Swapping side chains on a nanobody against a Microbacteriaceae carrier domain

The target, a carrier domain-containing protein from Microbacteriaceae: MDQDQQTRATAVALADPSTEDAVRRALADHGRLTVDAWDVASIADLYALGLTSHATVNVMLAVENELDVEFPDAVLNRSTFATVESIVHAAGLAS

The starting binder, a nanobody of 121 residues: EVQLVESGGGVVQPGGSLRLSCAASGFTSGIPLMYWYRQAAGIERELIASITSGGETDYVDSVKGRFTISRDNSENTMYLQMNSLRAEDTGLYYCAAIRSKIGGLPRKLYWGQGTLVTVSS

Co-folded model of the target and the binder:
């Protein structure tokens, strides 16, 4: 059994293309990254690319407001904002 | 009307301890997220610790192991226990909070006025 199939099914359910676009837009607008947020690999370490702890709060608020959701308490930690992928996953759990 | 009021700042020697408090009022729907920020002279404010209403915490590396954030939901009060204080901890400490979403309005950070911590020998 290929783990990519299970991962892909989970990612499709949680990683709506509009969700990833909202995350990348929030990073472009608020992340203060050293590179273009639209060019960042989804698994790249955002803190190494210049994301500050305060910027994570602004990114979180921008994603919530664009998607009209609220992140659950369980995902509100520093590691959630380490990559585009982890932010997208957490946003998929928001309601 | 929303208010956050910090207290507990003061002058302390290196290696000493202080406990900051932040009293929140006017948050009728609850406060899912509360934060401590600090600002040294000439620098932007930095987030140093966060806590959710469920009690989950997070810290930046520079304070981890020395500072402990906590909250009392029944009093709507947040605390920061600061131990092993160093000269670089000197600054103005701000409480900040985000309340639960109300209708379709964007959420925002609410800020206190700050309490001064001076660590000097």
């Amino acid at each position: 059994m290929d783990q990519d199939q299970q991962t892909r099914a989970t990612a499709v359910a949680l990683a709506d293309p509009s969700t990833e676009d909202a995350v990348r837009r929030a990073l472009a607008d608020h992340g203060r990254l050293t590179v273009d947020a639209w060019d960042v690999a989804s698994i790249a370490d955002l803190y190494a690319l210049g994301l500050t702890s305060h910027a994570t709060v602004n990114v979180m608020l921008a994603v919530e407001n664009e998607l009209d959701v609220e992140f659950p308490d369980a995902v509100l930690n520093r590691s959630t904002f380490a990559t585009v992928e982890s932010i997208v996953h957490a946003a998929g759990l928001a309601s | 009307e929303v208010q956050l009021v910090e207290s507990g700042g003061g002058v302390v020697q290196p290696g000493g301890s202080l406990r900051l408090s932040c009293a929140a009022s006017g948050f009728t729907s609850g406060i899912p997220l509360m934060y401590w920020y600090r600002q040294a002279a000439g620098i932007e404010r930095e987030l140093i610790a966060s806590i959710t209403s469920g009690g989950e915490t997070d810290y930046v590396d520079s304070v981890k192991g020395r500072f402990t954030i906590s909250r009392d939901n029944s009093e709507n009060t947040m605390y920061l226990q600061m131990n092993s204080l160093r000269a670089e901890d000197t600054g103005l400490y701000y409480c900040a909070a985000i309340r639960s979403k109300i209708g379709g309005l964007p959420r925002k950070l609410y800020w206190g006025q700050g309490t001064l911590v001076t660590v000097s020998s």

The site on the target has a hydrophobic patch (Val57, Met60, Leu61, Leu76) and an acidic stretch (Glu64, Asp68, Glu70, Asp73). The binder covers the patch with Leu33 and Tyr35 from its first binding loop, CDR1, and Ile98 and Leu109 from CDR3. CDR3 also meets the acids, while CDR2 lies by target Asp73 and Arg78. Numbering is sequential along each chain and follows no antibody scheme. Every structure and effect on binding here is computed, and none is measured.

True or false: K101G/R107Y makes the nanobody a weaker binder. True, it is predicted to be far weaker. Binder Lys101 forms a salt bridge with target Asp68, and binder Arg107 with Glu64 and Glu70. The swaps remove both positive charges, which may be why the mutant has no reliable placement on the target. The start remains the working design.

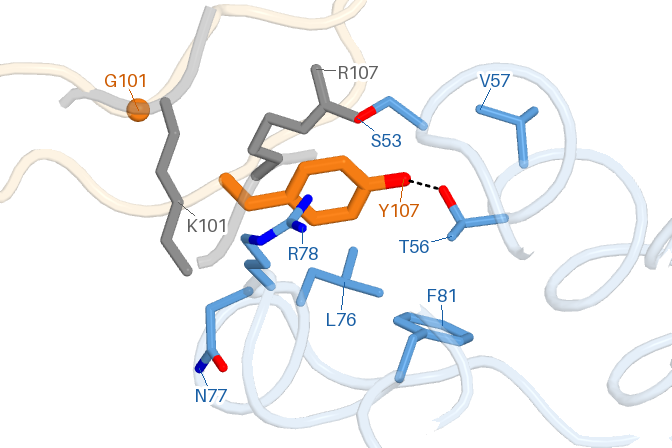
R107Y and K101G near target Val57, Leu76 and Arg78, with the old binder laid onto the new pose, old side chains gray, new ones orange and target residues blue. Here and below, any dashes link polar atoms that lie close in one sampled model; the text follows the consensus of the predictions, so the two can differ.

With L33I/E56Y/S100E, does the binder become less sticky? Yes, much less, in the prediction, and its position becomes uncertain. The swaps reshape binder Leu33, which rests against target Met60 and Leu76, add a ring to CDR2, and put an acid near target Glu70. Any of these could be responsible.

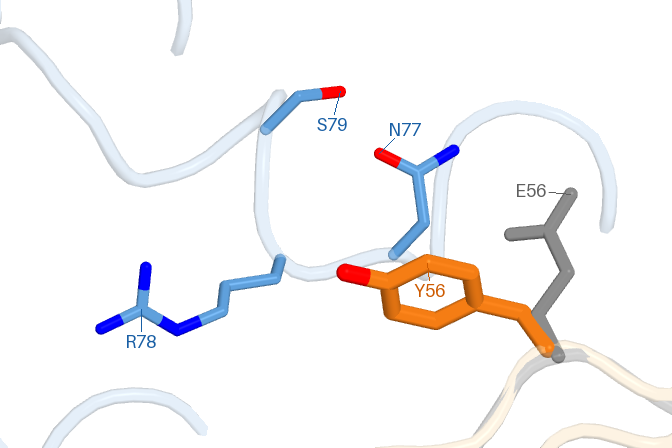
E56Y near target Asn77, Arg78 and Ser79, with the old binder laid onto the new pose.

Does S100H damage the interface? No, binding is predicted to benefit. Binder Ser100 only grazes target Glu70, whereas histidine lies against it and makes a hydrogen bond, probably thanks to its longer reach. Binder Lys101 also gains contact with target Val69. This mutant becomes the working design.

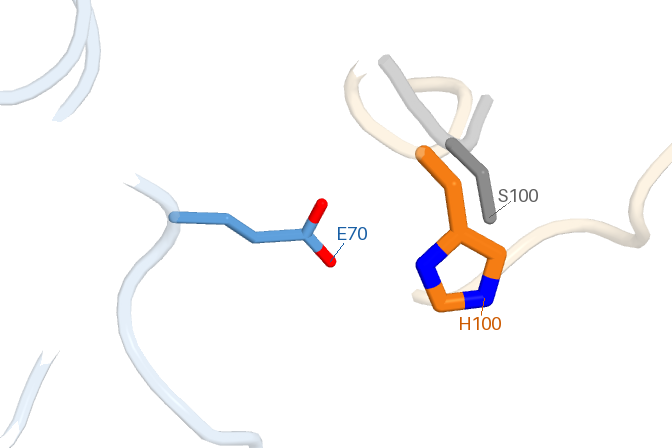
S100H beside target Glu70.

True or false: Y35R/P106Y/L109I weakens binding. True, predicted binding falls steeply, with no dependable pose. Binder Tyr35 and Leu109 both lean on target Val57, where a charged arginine seems a poor partner. That cannot be separated from the reshaping at 109 or the loss of binder Pro106, which may brace CDR3.

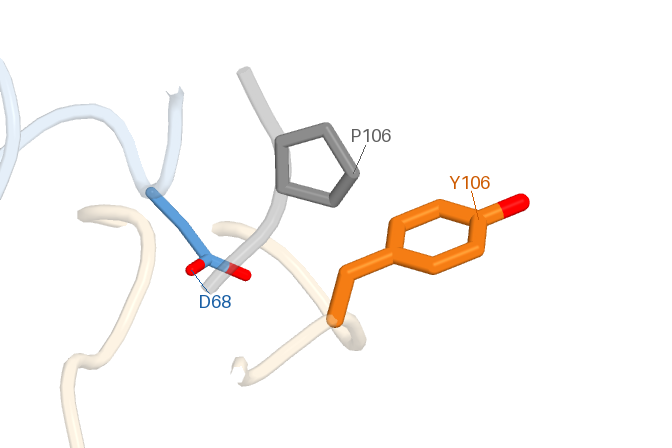
P106Y near target Asp68, with the old binder superimposed on the new pose.

Is the S53G/R107K mutant less sticky toward the target? Yes, it is modelled as far less sticky, and it finds no convincing fit. Glycine lacks the hydroxyl of binder Ser53, which hydrogen-bonds to target Asp73. Lysine keeps the charge of binder Arg107 but lacks its broad, flat tip, so either swap could matter.

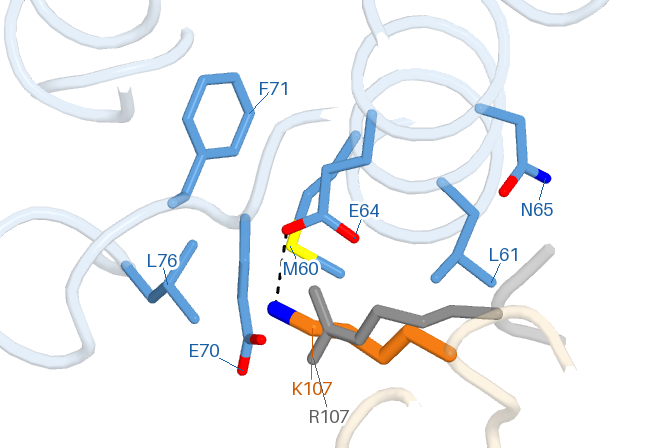
R107K among target Glu64, Asn65 and Glu70.

Can you tell whether E56I/D58E harms the interface? It does not, and predicted binding improves. In the working design, binder Asp58 only brushes target Arg78. Glutamate, one carbon longer, hydrogen-bonds to that residue's backbone and sits against target Asn77. Binder Ile56 lightly touches target Asp73 and Leu76, and shedding an acid there may ease repulsion. Both swaps are carried forward.

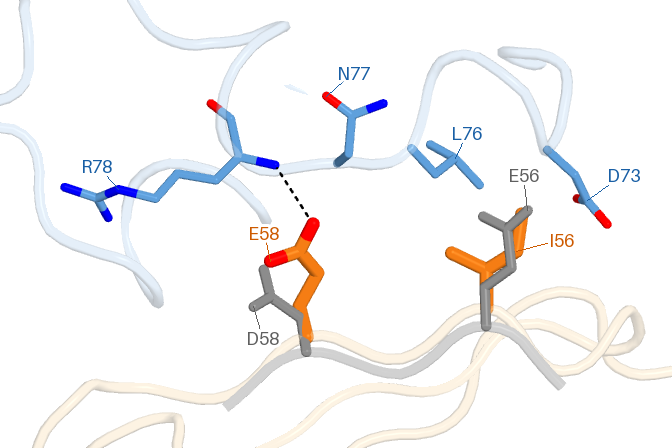
D58E and E56I with target Asp73, Leu76, Asn77 and Arg78.

True or false: I98L/R107K/L109K gives a weaker binder. True, far weaker by prediction, with no trustworthy complex. Binder Ile98 and Leu109 cover target Leu61 and Val57, and a lysine on that greasy surface is plausibly costly. Binder Arg107, the partner of target Glu64, changes too, so the blame stays unassigned.

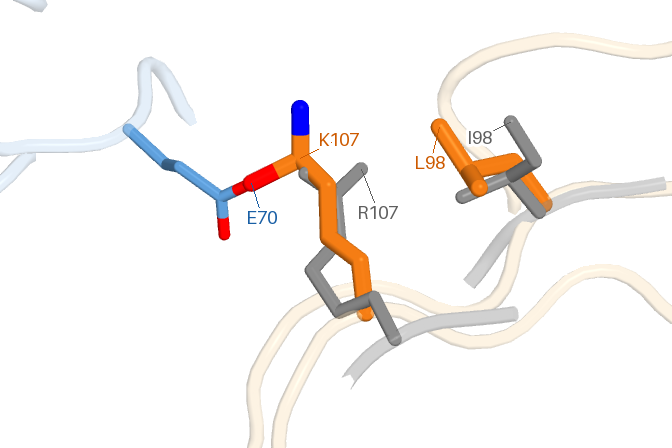
R107K and I98L with target Glu70, the old binder overlaid on the new pose.

Does G54Y/R107N loosen the binder's grip? Yes, the computed grip is much looser, and the pose is uncertain. Asparagine cannot keep the salt bridge from binder Arg107 to target Glu64, and tyrosine may crowd the spot where binder Gly54 skims target Asp73.

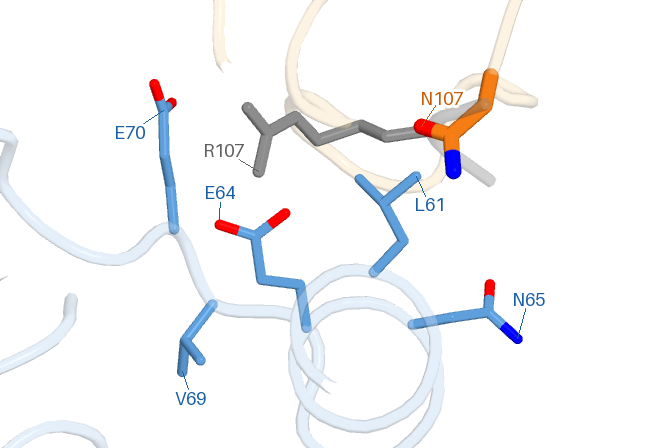
R107N near target Glu64, Asn65 and Glu70.

Would G54K/I98W hurt the interface? Yes, binding is expected to suffer badly, and no clear docking position emerges. A lysine near target Asp73 looks reasonable, but tryptophan may be too large for the space where binder Ile98 meets target Leu61. Losing the flexible glycine could also strain CDR2.

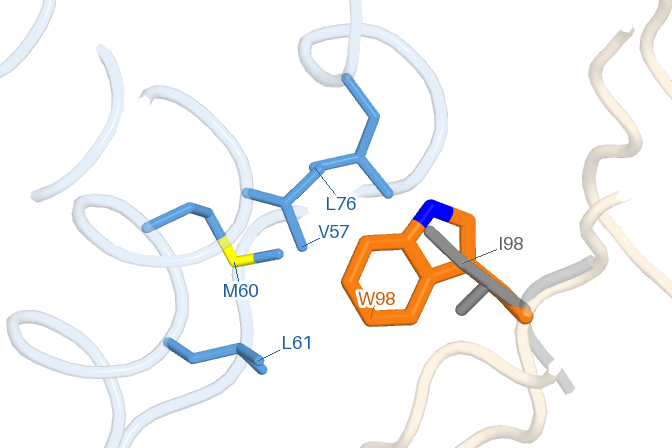
I98W by target Val57, Met60, Leu61 and Leu76, with the old binder laid onto the new pose.

True or false: E58D/K108P reduces affinity. True, predicted affinity drops sharply. The shorter binder Asp58 loses both the contact with target Asn77 and the hydrogen bond to the Arg78 backbone. Binder Lys108 hardly touches the target, but proline there could distort CDR3. Packing also lapses between binder His100 and target Glu70, and between binder Thr52 and target Leu76.

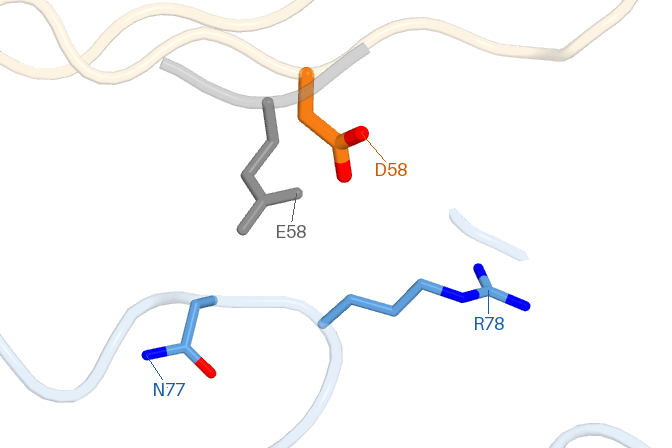
E58D beside target Asn77 and Arg78.

With Y35V/R107S/L109E, is the binder less sticky? Yes, far less as modelled, and it cannot be placed with confidence. Of the binder residues that cover target Val57, one shrinks and the other turns acidic, while serine gives up the salt bridge to target Glu64. Both packing and charge pairing probably suffer.

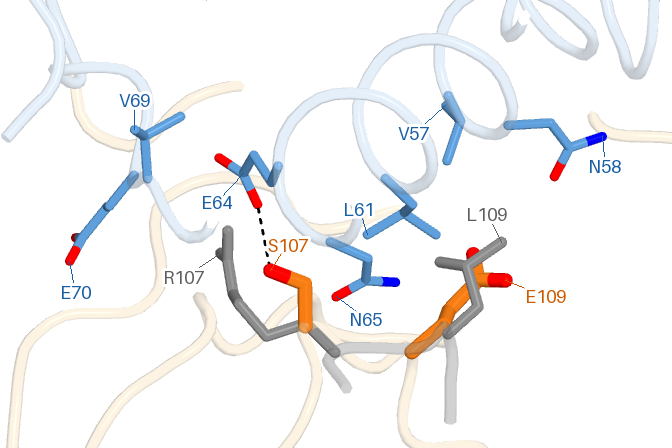
R107S and L109E with target Val57, Leu61, Glu64 and Glu70.

Does P32N/H100R/K101H damage the interface? No, the prediction is stronger binding. Binder Arg100 turns a hydrogen bond with target Glu70 into a salt bridge, and binder Asn32 settles against that acid, which proline only grazed. Binder His101 keeps the lysine's contacts and adds hydrogen bonds to the side chain and backbone of target Asp68. Further hydrogen bonds link the binder's Gly104 backbone to Asp68 and its Thr52 to target Asp73. All three swaps enter the working design, with their separate shares unknown.

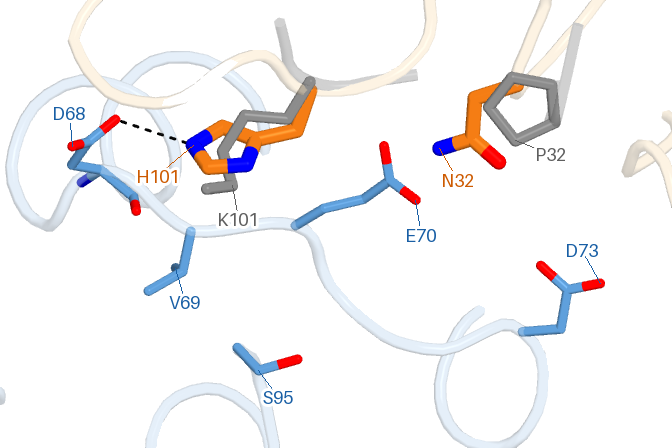
K101H and P32N with target Asp68, Val69, Glu70 and Asp73.

True or false: G104K makes a weaker binder. True, it is predicted to be weaker. A lysine near target Asp68 sounds attractive, yet it makes only glancing contact, and the backbone hydrogen bond from binder Gly104 disappears. That bond may need a loop shape that glycine adopts more easily. A new hydrogen bond from binder Asn32 to target Glu70 does not make up the difference.

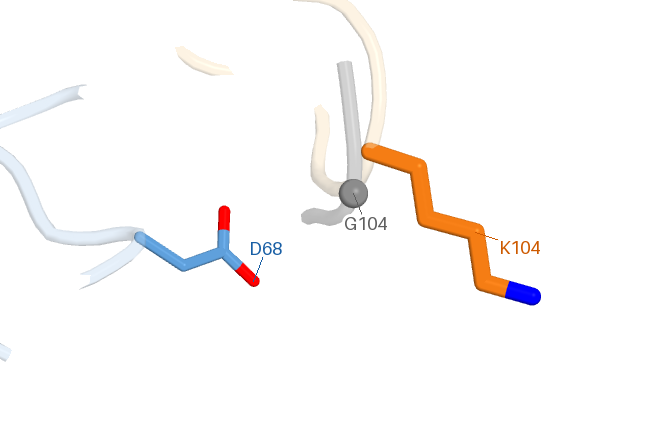
G104K beside target Asp68.

Does the N32S/E58I/G104A mutant cling less well? Yes, much less well in the computation. Binder Ser32 gains a hydrogen bond to target Glu70, but binder Ile58, though still against target Asn77, loses the bond to the Arg78 backbone. Alanine at 104, like lysine, forfeits the bond to target Asp68, and binder Arg107 lets go of target Val69 and Glu70.

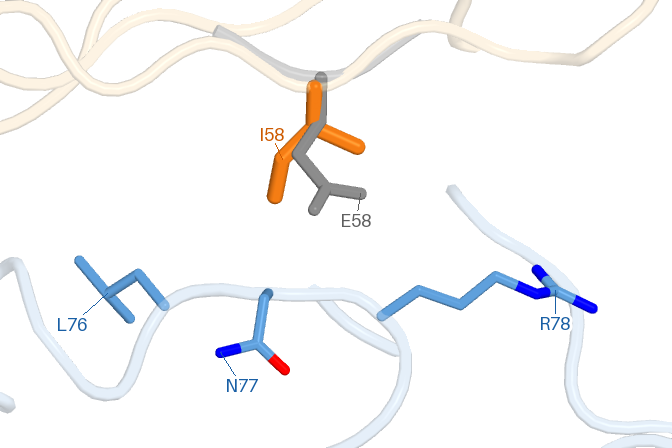
E58I with target Leu76, Asn77 and Arg78.

Can you tell whether N32P/T52D harms the interface? It does, and predicted binding declines. Binder Thr52 hydrogen-bonds to target Asp73 and touches Leu76. Aspartate loses both interactions and sets a like charge beside Asp73, which probably repels it. Binder Pro32 also loses contact with target Glu70, although binder Arg100 gains a salt bridge to Asp73.

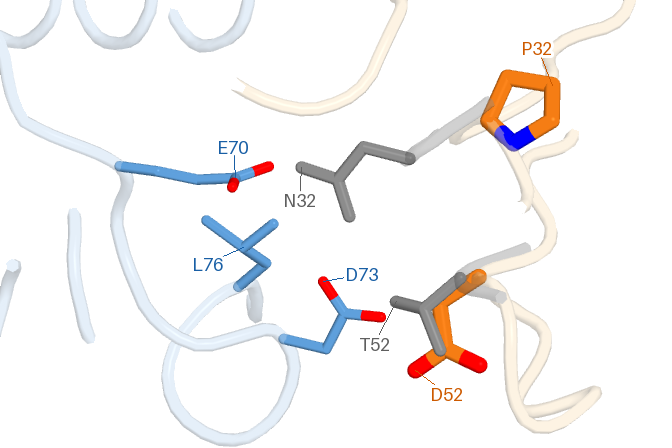
T52D and N32P with target Glu70, Asp73 and Leu76.

True or false: Y35I/H101V weakens binding. True, and the predicted loss is large. Binder Ile35 still reaches target Val57, but valine at 101 keeps none of the histidine's hold on target Asp68, Val69 and Glu70. Binder Leu33 also comes away from target Met60 and Leu76, suggesting a wider shift that either swap could cause.

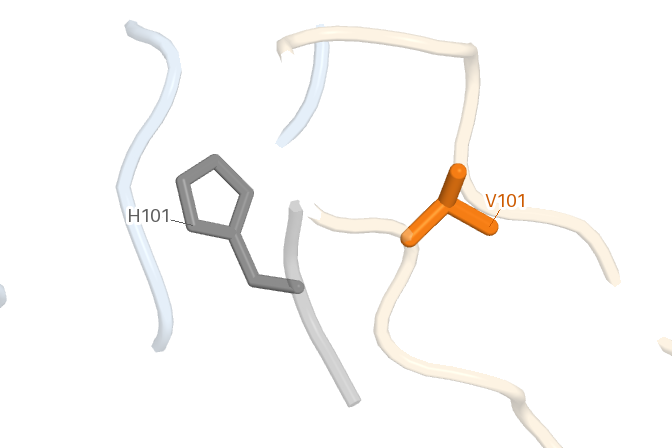
H101V with the old binder laid onto the new pose and no target residue close enough to draw.

The best design overall is the P32N/H100R/K101H mutant, which is predicted to bind far better than the start and has a confidently modelled interface. It differs from the start by P32N/E56I/D58E/S100R/K101H.

Its sequence: EVQLVESGGGVVQPGGSLRLSCAASGFTSGINLMYWYRQAAGIERELIASITSGGITEYVDSVKGRFTISRDNSENTMYLQMNSLRAEDTGLYYCAAIRRHIGGLPRKLYWGQGTLVTVSS

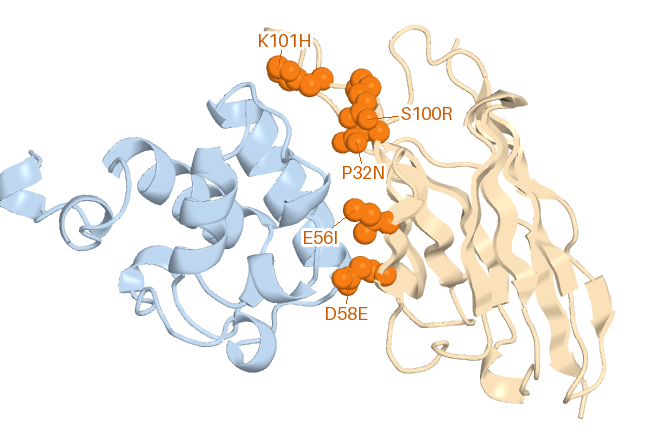
The final complex, with the target pale blue, the binder pale orange and side chains that differ from the start as orange spheres.

The predictions favor a binder that meets the target's acids with positive charges and hydrogen bond donors. That means binder Arg100 on target Glu70, binder His101 along target Asp68 to Glu70, and a glycine at 104 whose backbone can bond to Asp68. Binder Arg107 pairs with target Glu64 and Glu70, and every mutant replacing it fares far worse, though it is never swapped alone. In CDR2, the favored design offers a neutral hydroxyl at 52 to target Asp73 and a glutamate at 58 long enough to reach the target's Arg78 backbone.

On the hydrophobic patch, the predictions favor keeping binder Leu33, Tyr35, Ile98 and Leu109, though that evidence also comes from combined swaps. The framework contacts, including binder Tyr37 with target His54 and binder Glu44 with target Arg32, go untested. The changes to avoid appear to be charge or extra bulk on the patch, new acids facing target Glu70 or Asp73, and swaps that restrict the CDR3 backbone.